Mutating a minibinder against a DUF861 domain-containing protein

The target is a DUF861 domain-containing protein from Glutamicibacter.

Target sequence: MTGFSSQPTSDELLELPITHHPINTAQRIEGQVPATTGFQQLSNLGEAEIGIWEMSPGAMQDIEADEYFAVLRGRGQLQILAEDGTVAQDFTLAAGTSLRLTAGMRTRWTVAETLRKIYFTL

Starting binder sequence: DKEEEEERFKVYAQIALLAIRFLEKLDDDEDDEEIEFYRNKFIELKEQGDVEAMKELVDELFEYYEEQQ

Predicted starting complex, target first:
């Protein structure tokens, strides 16, 4: 049992404490402050996962899975990289921002104020 | 205050919208009456701007997710 055994309320989505850990070496961006991240799985629907993810101020790069997310609080920037490493898309992240990520997207996250998102992944 | 309430509404609305769209993605039946009910309720609440009602819709959607397991 991973900490919740009951259905979360909307208030719990915003208030649930999330334990952070350092990002791994592959996620670090040279010359930038490394973030910490954490998540809590809240529910499943078959193979789909619903959860909360949080990132502290700092930077991180990642290779994404299929997911939909909405930002619950915080501020930052999300960049999607083209195959040649240039920025293909650039999004401002703030409460209410909602995006879809597809598997294989290369991303850079830069957070200025601790960012919390709800995610829905397959 | 009014700006804080507007932000809460926006957040709850986005959670509800994503939850509904995710249900649509997982459902093989486009004519699913429960999903249509949630779509229509979301549209109504979006027009009204009622933050507490939108928050309740989020709770209802998560309860529906639980029941689908």
């Amino acid at each position: 049992m991973t900490g919740f055994s009951s259905q979360p309320t909307s208030d719990e989505l915003l208030e649930l404490p999330i334990t952070h850990h350092p990002i791994n070496t592959a996620q670090r961006i040279e010359g930038q402050v490394p973030a910490t991240t954490g998540f809590q799985q809240l529910s499943n629907l078959g193979e789909a996962e619903i959860g909360i993810w949080e990132m502290s101020p700092g930077a991180m790069q990642d290779i994404e899975a299929d997911e939909y997310f909405a930002v619950l609080r915080g501020r930052g920037q999300l960049q999607i990289l083209a195959e040649d490493g240039t920025v293909a898309q650039d999004f401002t992240l703030a409460a209410g921002t909602s995006l879809r990520l597809t598997a294989g997207m290369r991303t850079r996250w830069t957070v200025a104020e601790t960012l919390r998102k709800i995610y829905f992944t397959l | 205050d009014k700006e804080e309430e507007e932000e809460r509404f926006k957040v709850y609305a986005q959670i509800a919208l994503l939850a509904i769209r995710f249900l649509e993605k997982l459902d093989d039946d486009e004519d699913d009456e429960e999903i249509e009910f949630y779509r229509n309720k979301f549209i109504e609440l979006k027009e009204q701007g009622d933050v507490e009602a939108m928050k309740e819709l989020v709770d209802e959607l998560f309860e529906y997710y639980e029941e689908q397991q």

All structures and changes in binding described here are a computational model's predictions, not measurements.

1. The first step is K10→Y + I15→W + L26→M + Q68→F. In the binder's first helix, K10 grazes target A95 and G96, I15 rests against target L13, L72 and I118, and L26 touches target L45, as does Q68 from the third helix. The combination is predicted to diminish binding. The model cannot place this variant reliably. Tryptophan may be too bulky for the space I15 fills, but no single mutation can be blamed.

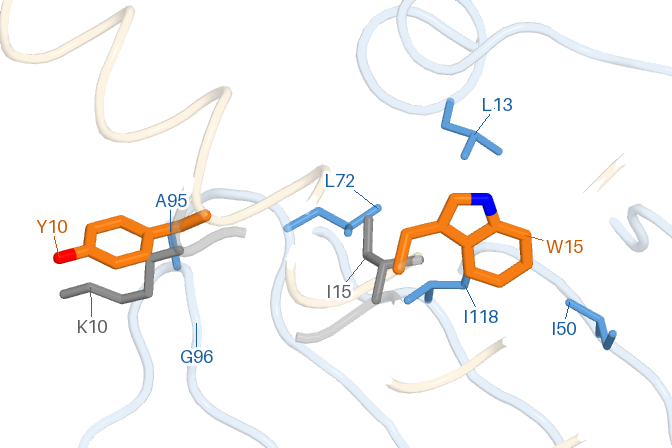
I15→W and K10→Y near target L13, L72, A95, G96 and I118, with old side chains in gray, new ones in orange and target residues in blue. Throughout, dashed lines are the polar contacts of just the one model drawn; the text counts only contacts that most of the models share.

2. Next comes V11→A + F22→Y + L26→F + V58→S. Binder V11 meets target L72 and A95, F22 lies among target A48, Y68, F120, T121 and L122, L26 touches target L45, and V58 touches target S10. The calculation disfavors the set. No dependable complex emerges. Shrinking both valines removes nonpolar surface while the other substitutions add bulk, and either could spoil the fit.

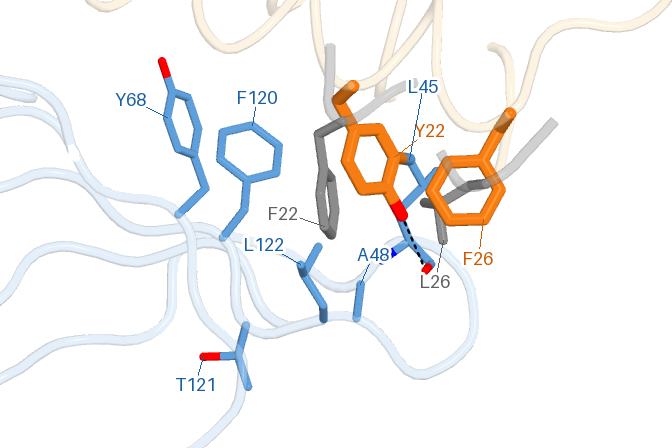
F22→Y and L26→F with target L45, A48, Y68, F120 and L122.

3. F22→R alone replaces the binder ring that sits in the largely nonpolar patch around target A48, Y68, F120 and L122. The mutation is predicted to be deleterious. Its docking is uncertain, but a likely cause is that a flexible, charged arginine costs more to remove from water and covers this patch less well than a flat hydrocarbon ring.

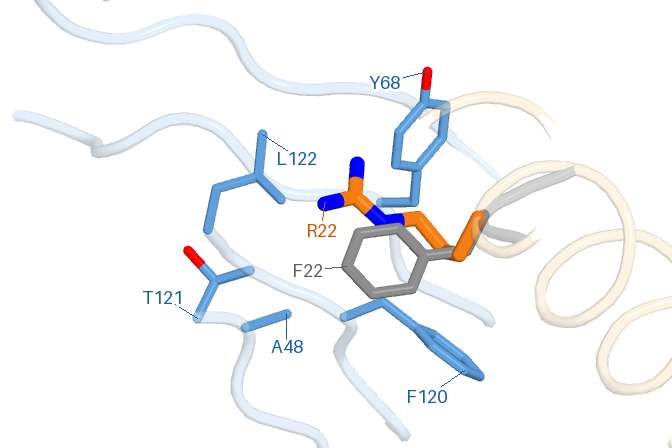
F22→R, overlaid on the earlier pose, with target A48, Y68, F120, T121 and L122.

4. Y65→F removes the hydroxyl from a third-helix binder residue that leans on target L45, I50 and F120. The predicted effect is neutral, and the starting design remains the running best. Phenylalanine keeps the same neighbors, which suggests that the ring makes the useful contact and the hydroxyl adds little.

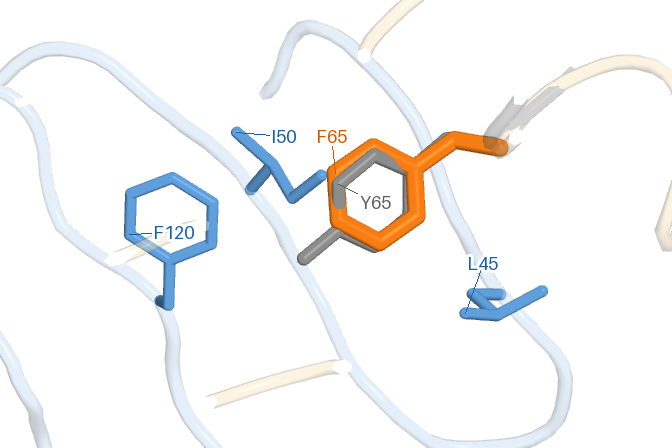
Y65→F beside target L45, I50 and F120.

5. This step combines E7→G + I15→L + K55→R + F62→Y. Binder E7 touches target A95, K55 forms a salt bridge with target D11, and I15 and F62 share target L13 and I118, with I15 also reaching L72 and F62 reaching I50. Together the mutations are predicted to diminish binding. The model finds no convincing arrangement. Glycine can loosen a helix, and tyrosine brings a hydroxyl into nonpolar surroundings, though neither effect is isolated here.

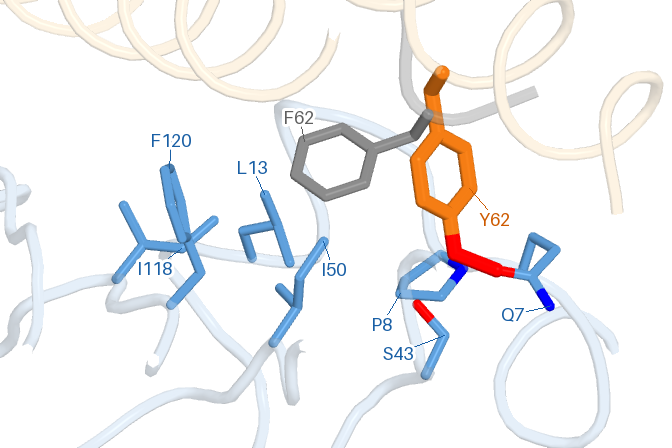
F62→Y with target Q7, L13, I50, I118 and F120.

6. L18→F enlarges a first-helix binder residue that lies across target Y68, F69, A70 and F120. This change is disfavored by the calculation. There is no trustworthy pose to inspect. One reading is that the helix runs too close to the target's strands here to admit a rigid ring, however suitable its nonpolar chemistry looks.

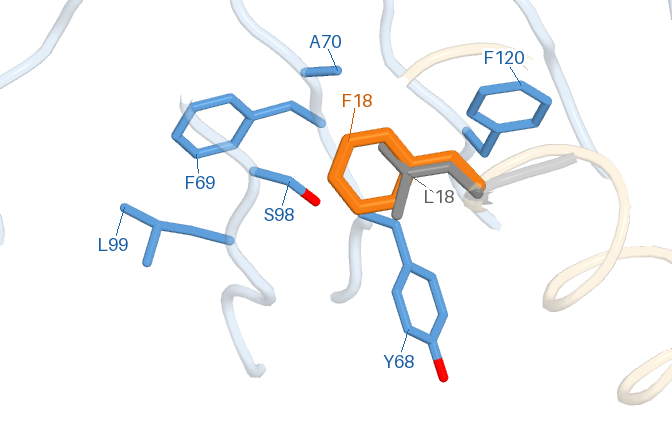
L18→F, overlaid on the earlier pose, with target Y68, F69, A70 and F120.

7. Near the binder's C-terminus, Q68→W replaces a glutamine that touches target L45. Predicted binding is essentially unchanged, so the mutation is not kept. Tryptophan also rests on L45, and binder F22 now reaches that residue too. The position probably lies at the rim of the interface, where a large ring fits but earns little.

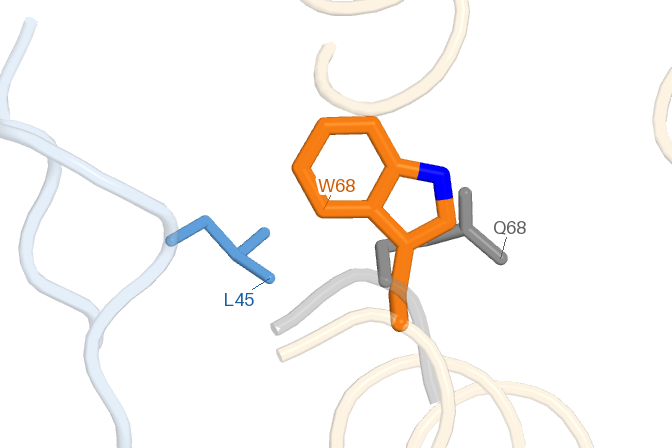
Q68→W next to target L45.

8. The binder next receives F22→D + K25→R + L26→E + V58→T. F22 occupies the patch around target F120, while L26 and V58 touch target L45 and S10, respectively. K25 lies against target Y68 and L122, close to the like charge of target R100. The set is predicted to be deleterious. Its placement on the target is unresolved. Acids at nonpolar contacts are plausible culprits, and arginine at 25 would leave any repulsion from R100 in place.

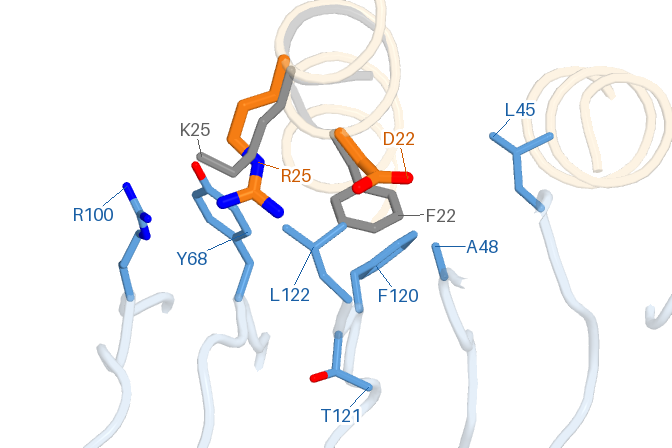
F22→D and K25→R, overlaid on the earlier pose, with target A48, Y68, R100, F120 and L122.

9. E7→G + V11→K + L18→I + D59→H involves both contacting helices. Binder E7 and V11 meet target A95, V11 also meets target L72, and L18 covers target Y68, F69, A70 and F120. Binder D59 touches target T9 and hydrogen-bonds to target S10, including its backbone. The calculation disfavors this variant. It yields no reliable bound structure. Histidine may fail to reproduce the aspartate's hydrogen bonds, and lysine seems a poor partner for L72, but their effects cannot be separated.

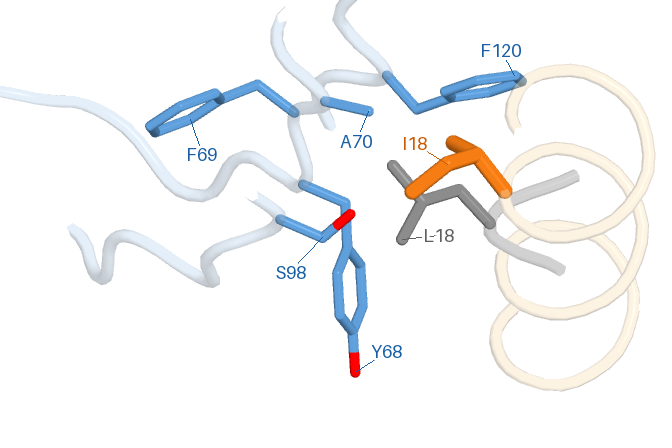
L18→I with target Y68, F69, A70, S98 and F120.

10. Another combination is I15→A + F22→H + F62→M + E63→D. Binder I15, F22 and F62 cover a nonpolar stretch that includes target L13, L72, I118, F120 and L122, while E63 touches target Q7. These mutations are predicted to diminish binding. The model does not settle on a binding mode. Making the central side chains smaller, more polar or more flexible all at once probably sacrifices too much close packing.

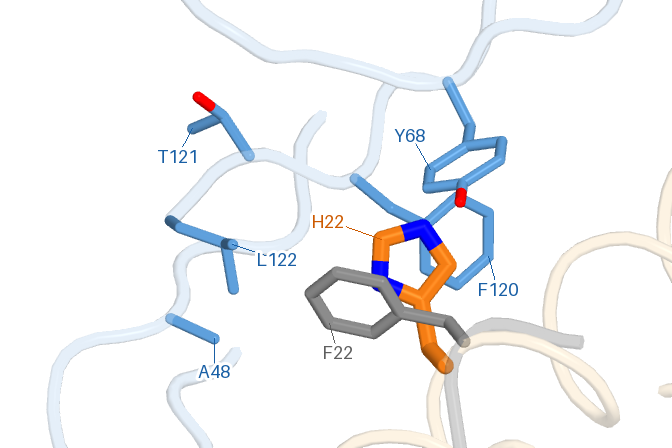
F22→H, overlaid on the earlier pose, with target A48, Y68, F120, T121 and L122.

11. Now the mutations are K10→R + L18→S + K25→E + Q68→E. Binder K10 skims target A95 and G96, L18 spans target Y68, F69, A70 and F120, K25 meets target Y68 and L122 near R100, and Q68 touches target L45. The set is predicted to boost binding, and the whole of it passes into the new running best. Binder E25 forms a salt bridge with target R100 and a hydrogen bond with target Y68, which binder R21 now also touches. Elsewhere on the binder, S18 retains only the F120 contact, R10 stays marginal, and E68 has no stable partner. Turning repulsion into attraction at position 25 is an appealing explanation, although this step cannot assign the credit.

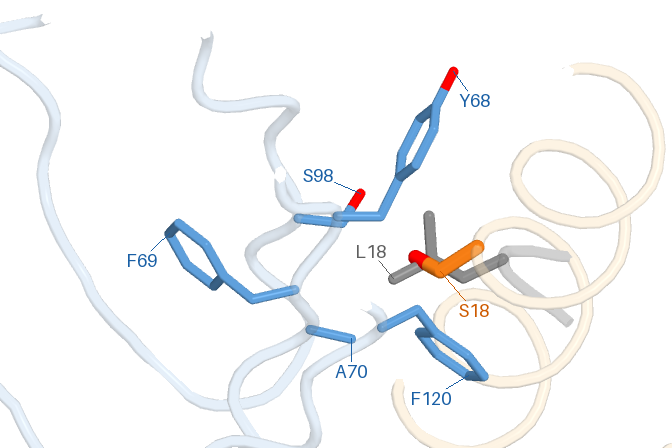
L18→S with target Y68, F69, A70, S98 and F120.

12. On this new background, E66→D shortens a third-helix binder residue that touches target Q7. The mutation is predicted to be deleterious. Yet aspartate keeps Q7 and adds contact with target S6, including a hydrogen bond, so the contacts do not explain the result. Aspartate's weaker tendency to form helices may contribute.

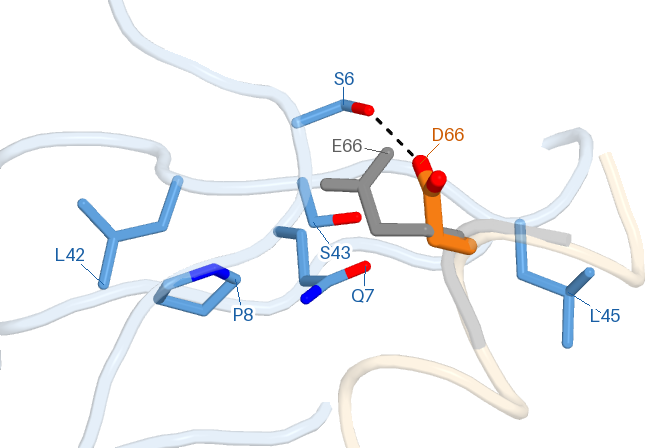
E66→D with target S6, Q7, P8 and L42.

13. E25→L replaces the binder glutamate that pairs with target R100 and hydrogen-bonds to target Y68. The calculation strongly disfavors it. The complex can no longer be modelled with confidence. Leucine is comparable in size but can form neither polar interaction, which points to the carboxylate as an important part of the running best.

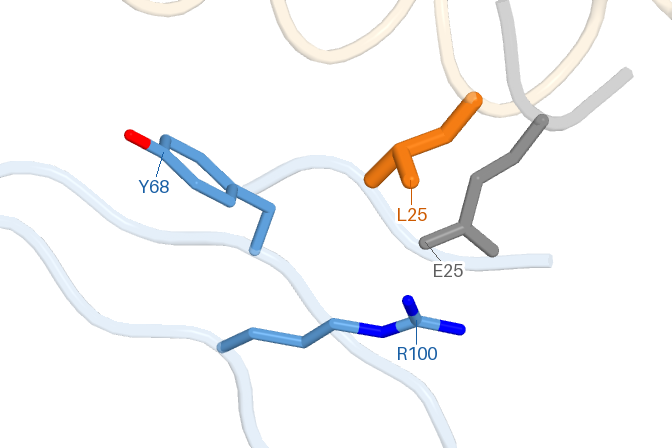
E25→L beside target Y68 and R100.

14. The next step joins A19→L + R21→L + D27→A + E66→D. Binder A19 touches target F120, R21 touches target Y68, and E66 touches target Q7, while the loop residue D27 has no persistent target contact. The combination is predicted to diminish binding sharply. No credible pose is available to explain why. E66→D is unfavorable on its own, but the larger loss here suggests that other mutations contribute.

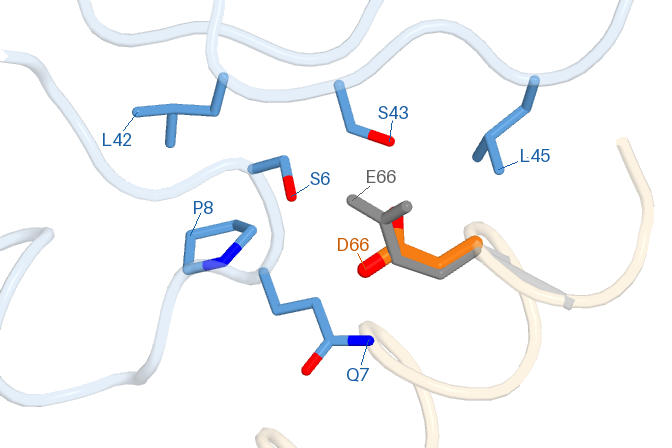
E66→D, overlaid on the earlier pose, with target S6, Q7, P8 and L42.

15. A19→F puts a ring in place of the small first-helix binder residue facing target F120. It is predicted to be highly beneficial and joins the running best. F19 contacts both F120 and target I50, apparently filling nonpolar space that alanine leaves empty. Its neighbors adjust: binder F22 gains target I50 and loses T121, and binder F62 trades target F120 for L42. Binder K55 also settles against target D11, while binder Q69 loses its hydrogen bond to the backbone of target N44. Leucine at 19 appears only alongside other mutations, so whether a ring is required remains open.

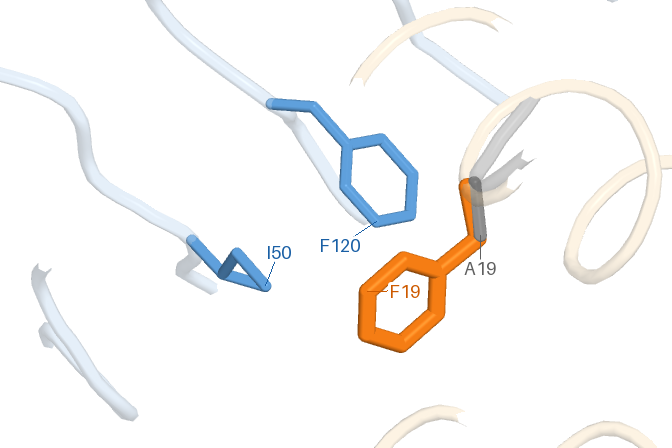
A19→F with target I50 and F120.

16. R21→L removes the charge from a binder side chain resting on target Y68. The calculation registers no real difference, and arginine stays. Leucine maintains the contact, suggesting that the tyrosine mainly uses the hydrocarbon part of either side chain. It also makes this mutation a less likely cause of the loss in step 14, though the background differs.

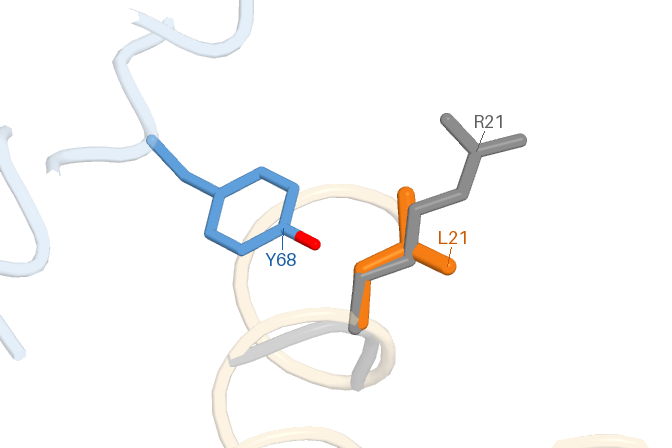
R21→L against target Y68.

17. With E25→W, a large aromatic replaces the binder glutamate that touches target L122, hydrogen-bonds to target Y68 and bridges to target R100. A steep fall in binding is predicted. Tryptophan spreads across target D66, E67, Y68, R100 and L122, but the salt bridge and hydrogen bond disappear, and binder F62 loses target L42. As with leucine, the likely lesson is that nonpolar contact cannot replace well-matched polar chemistry here.

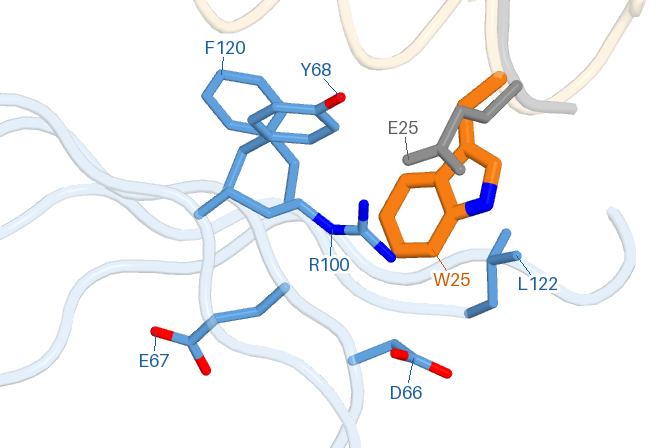
E25→W with target D66, E67, Y68, R100 and L122.

18. Q14→M exchanges a first-helix binder glutamine that touches target G96 and S98 and hydrogen-bonds to the latter. The mutation is heavily disfavored by the calculation. Methionine keeps only the G96 contact. A new salt bridge from binder R8 to target D11 and a backbone hydrogen bond between binder K55 and target S10 do not compensate. The lost amide interaction with S98 is the probable cause.

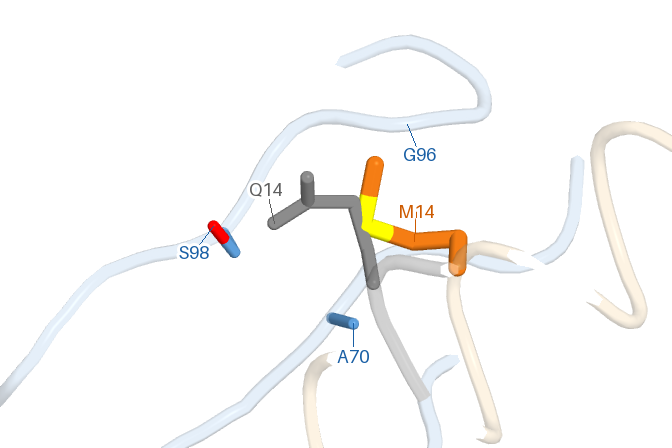
Q14→M with target A70, G96 and S98.

The best design overall is the one from step 15, carrying K10→R + L18→S + A19→F + K25→E + Q68→E. It has a confidently modelled interface and is predicted to bind far better than the starting design.

Final binder sequence: DKEEEEERFRVYAQIALSFIRFLEELDDDEDDEEIEFYRNKFIELKEQGDVEAMKELVDELFEYYEEEQ

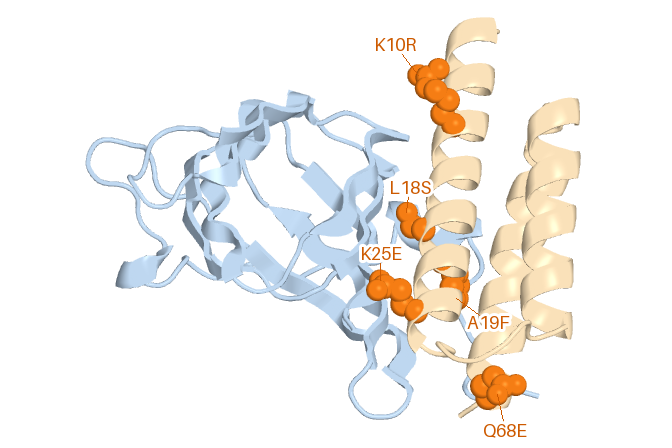
The whole final complex, with the target in pale blue, the binder in pale orange and side chains that differ from the start as orange spheres.

For this target, the predictions favor a nonpolar center supplied by the binder's first and third helices. Phenylalanines at binder positions 19 and 22 cover target I50 and F120, and both are supported by single mutations. Binder V11, I15 and F62 extend the coverage over target L13, L72 and I118, although these positions are varied only in combinations. Either tyrosine or phenylalanine serves at 65.

Around that center, the calculation favors specific polar partners: glutamate at binder position 25 for target R100 and Y68, and glutamine at 14 for target S98. Binder K55 and D59 also engage target D11 and S10, but are not tested alone. Positions 21 and 68 appear tolerant, and a small serine is accommodated at 18.

The predictions argue against a ring at binder position 18, arginine at 22, aspartate at 66, and nonpolar replacements at 14 or 25. Added bulk is favored where it appears to fill space beside target I50 and F120, and disfavored where it displaces a well-placed hydrogen bond or salt bridge.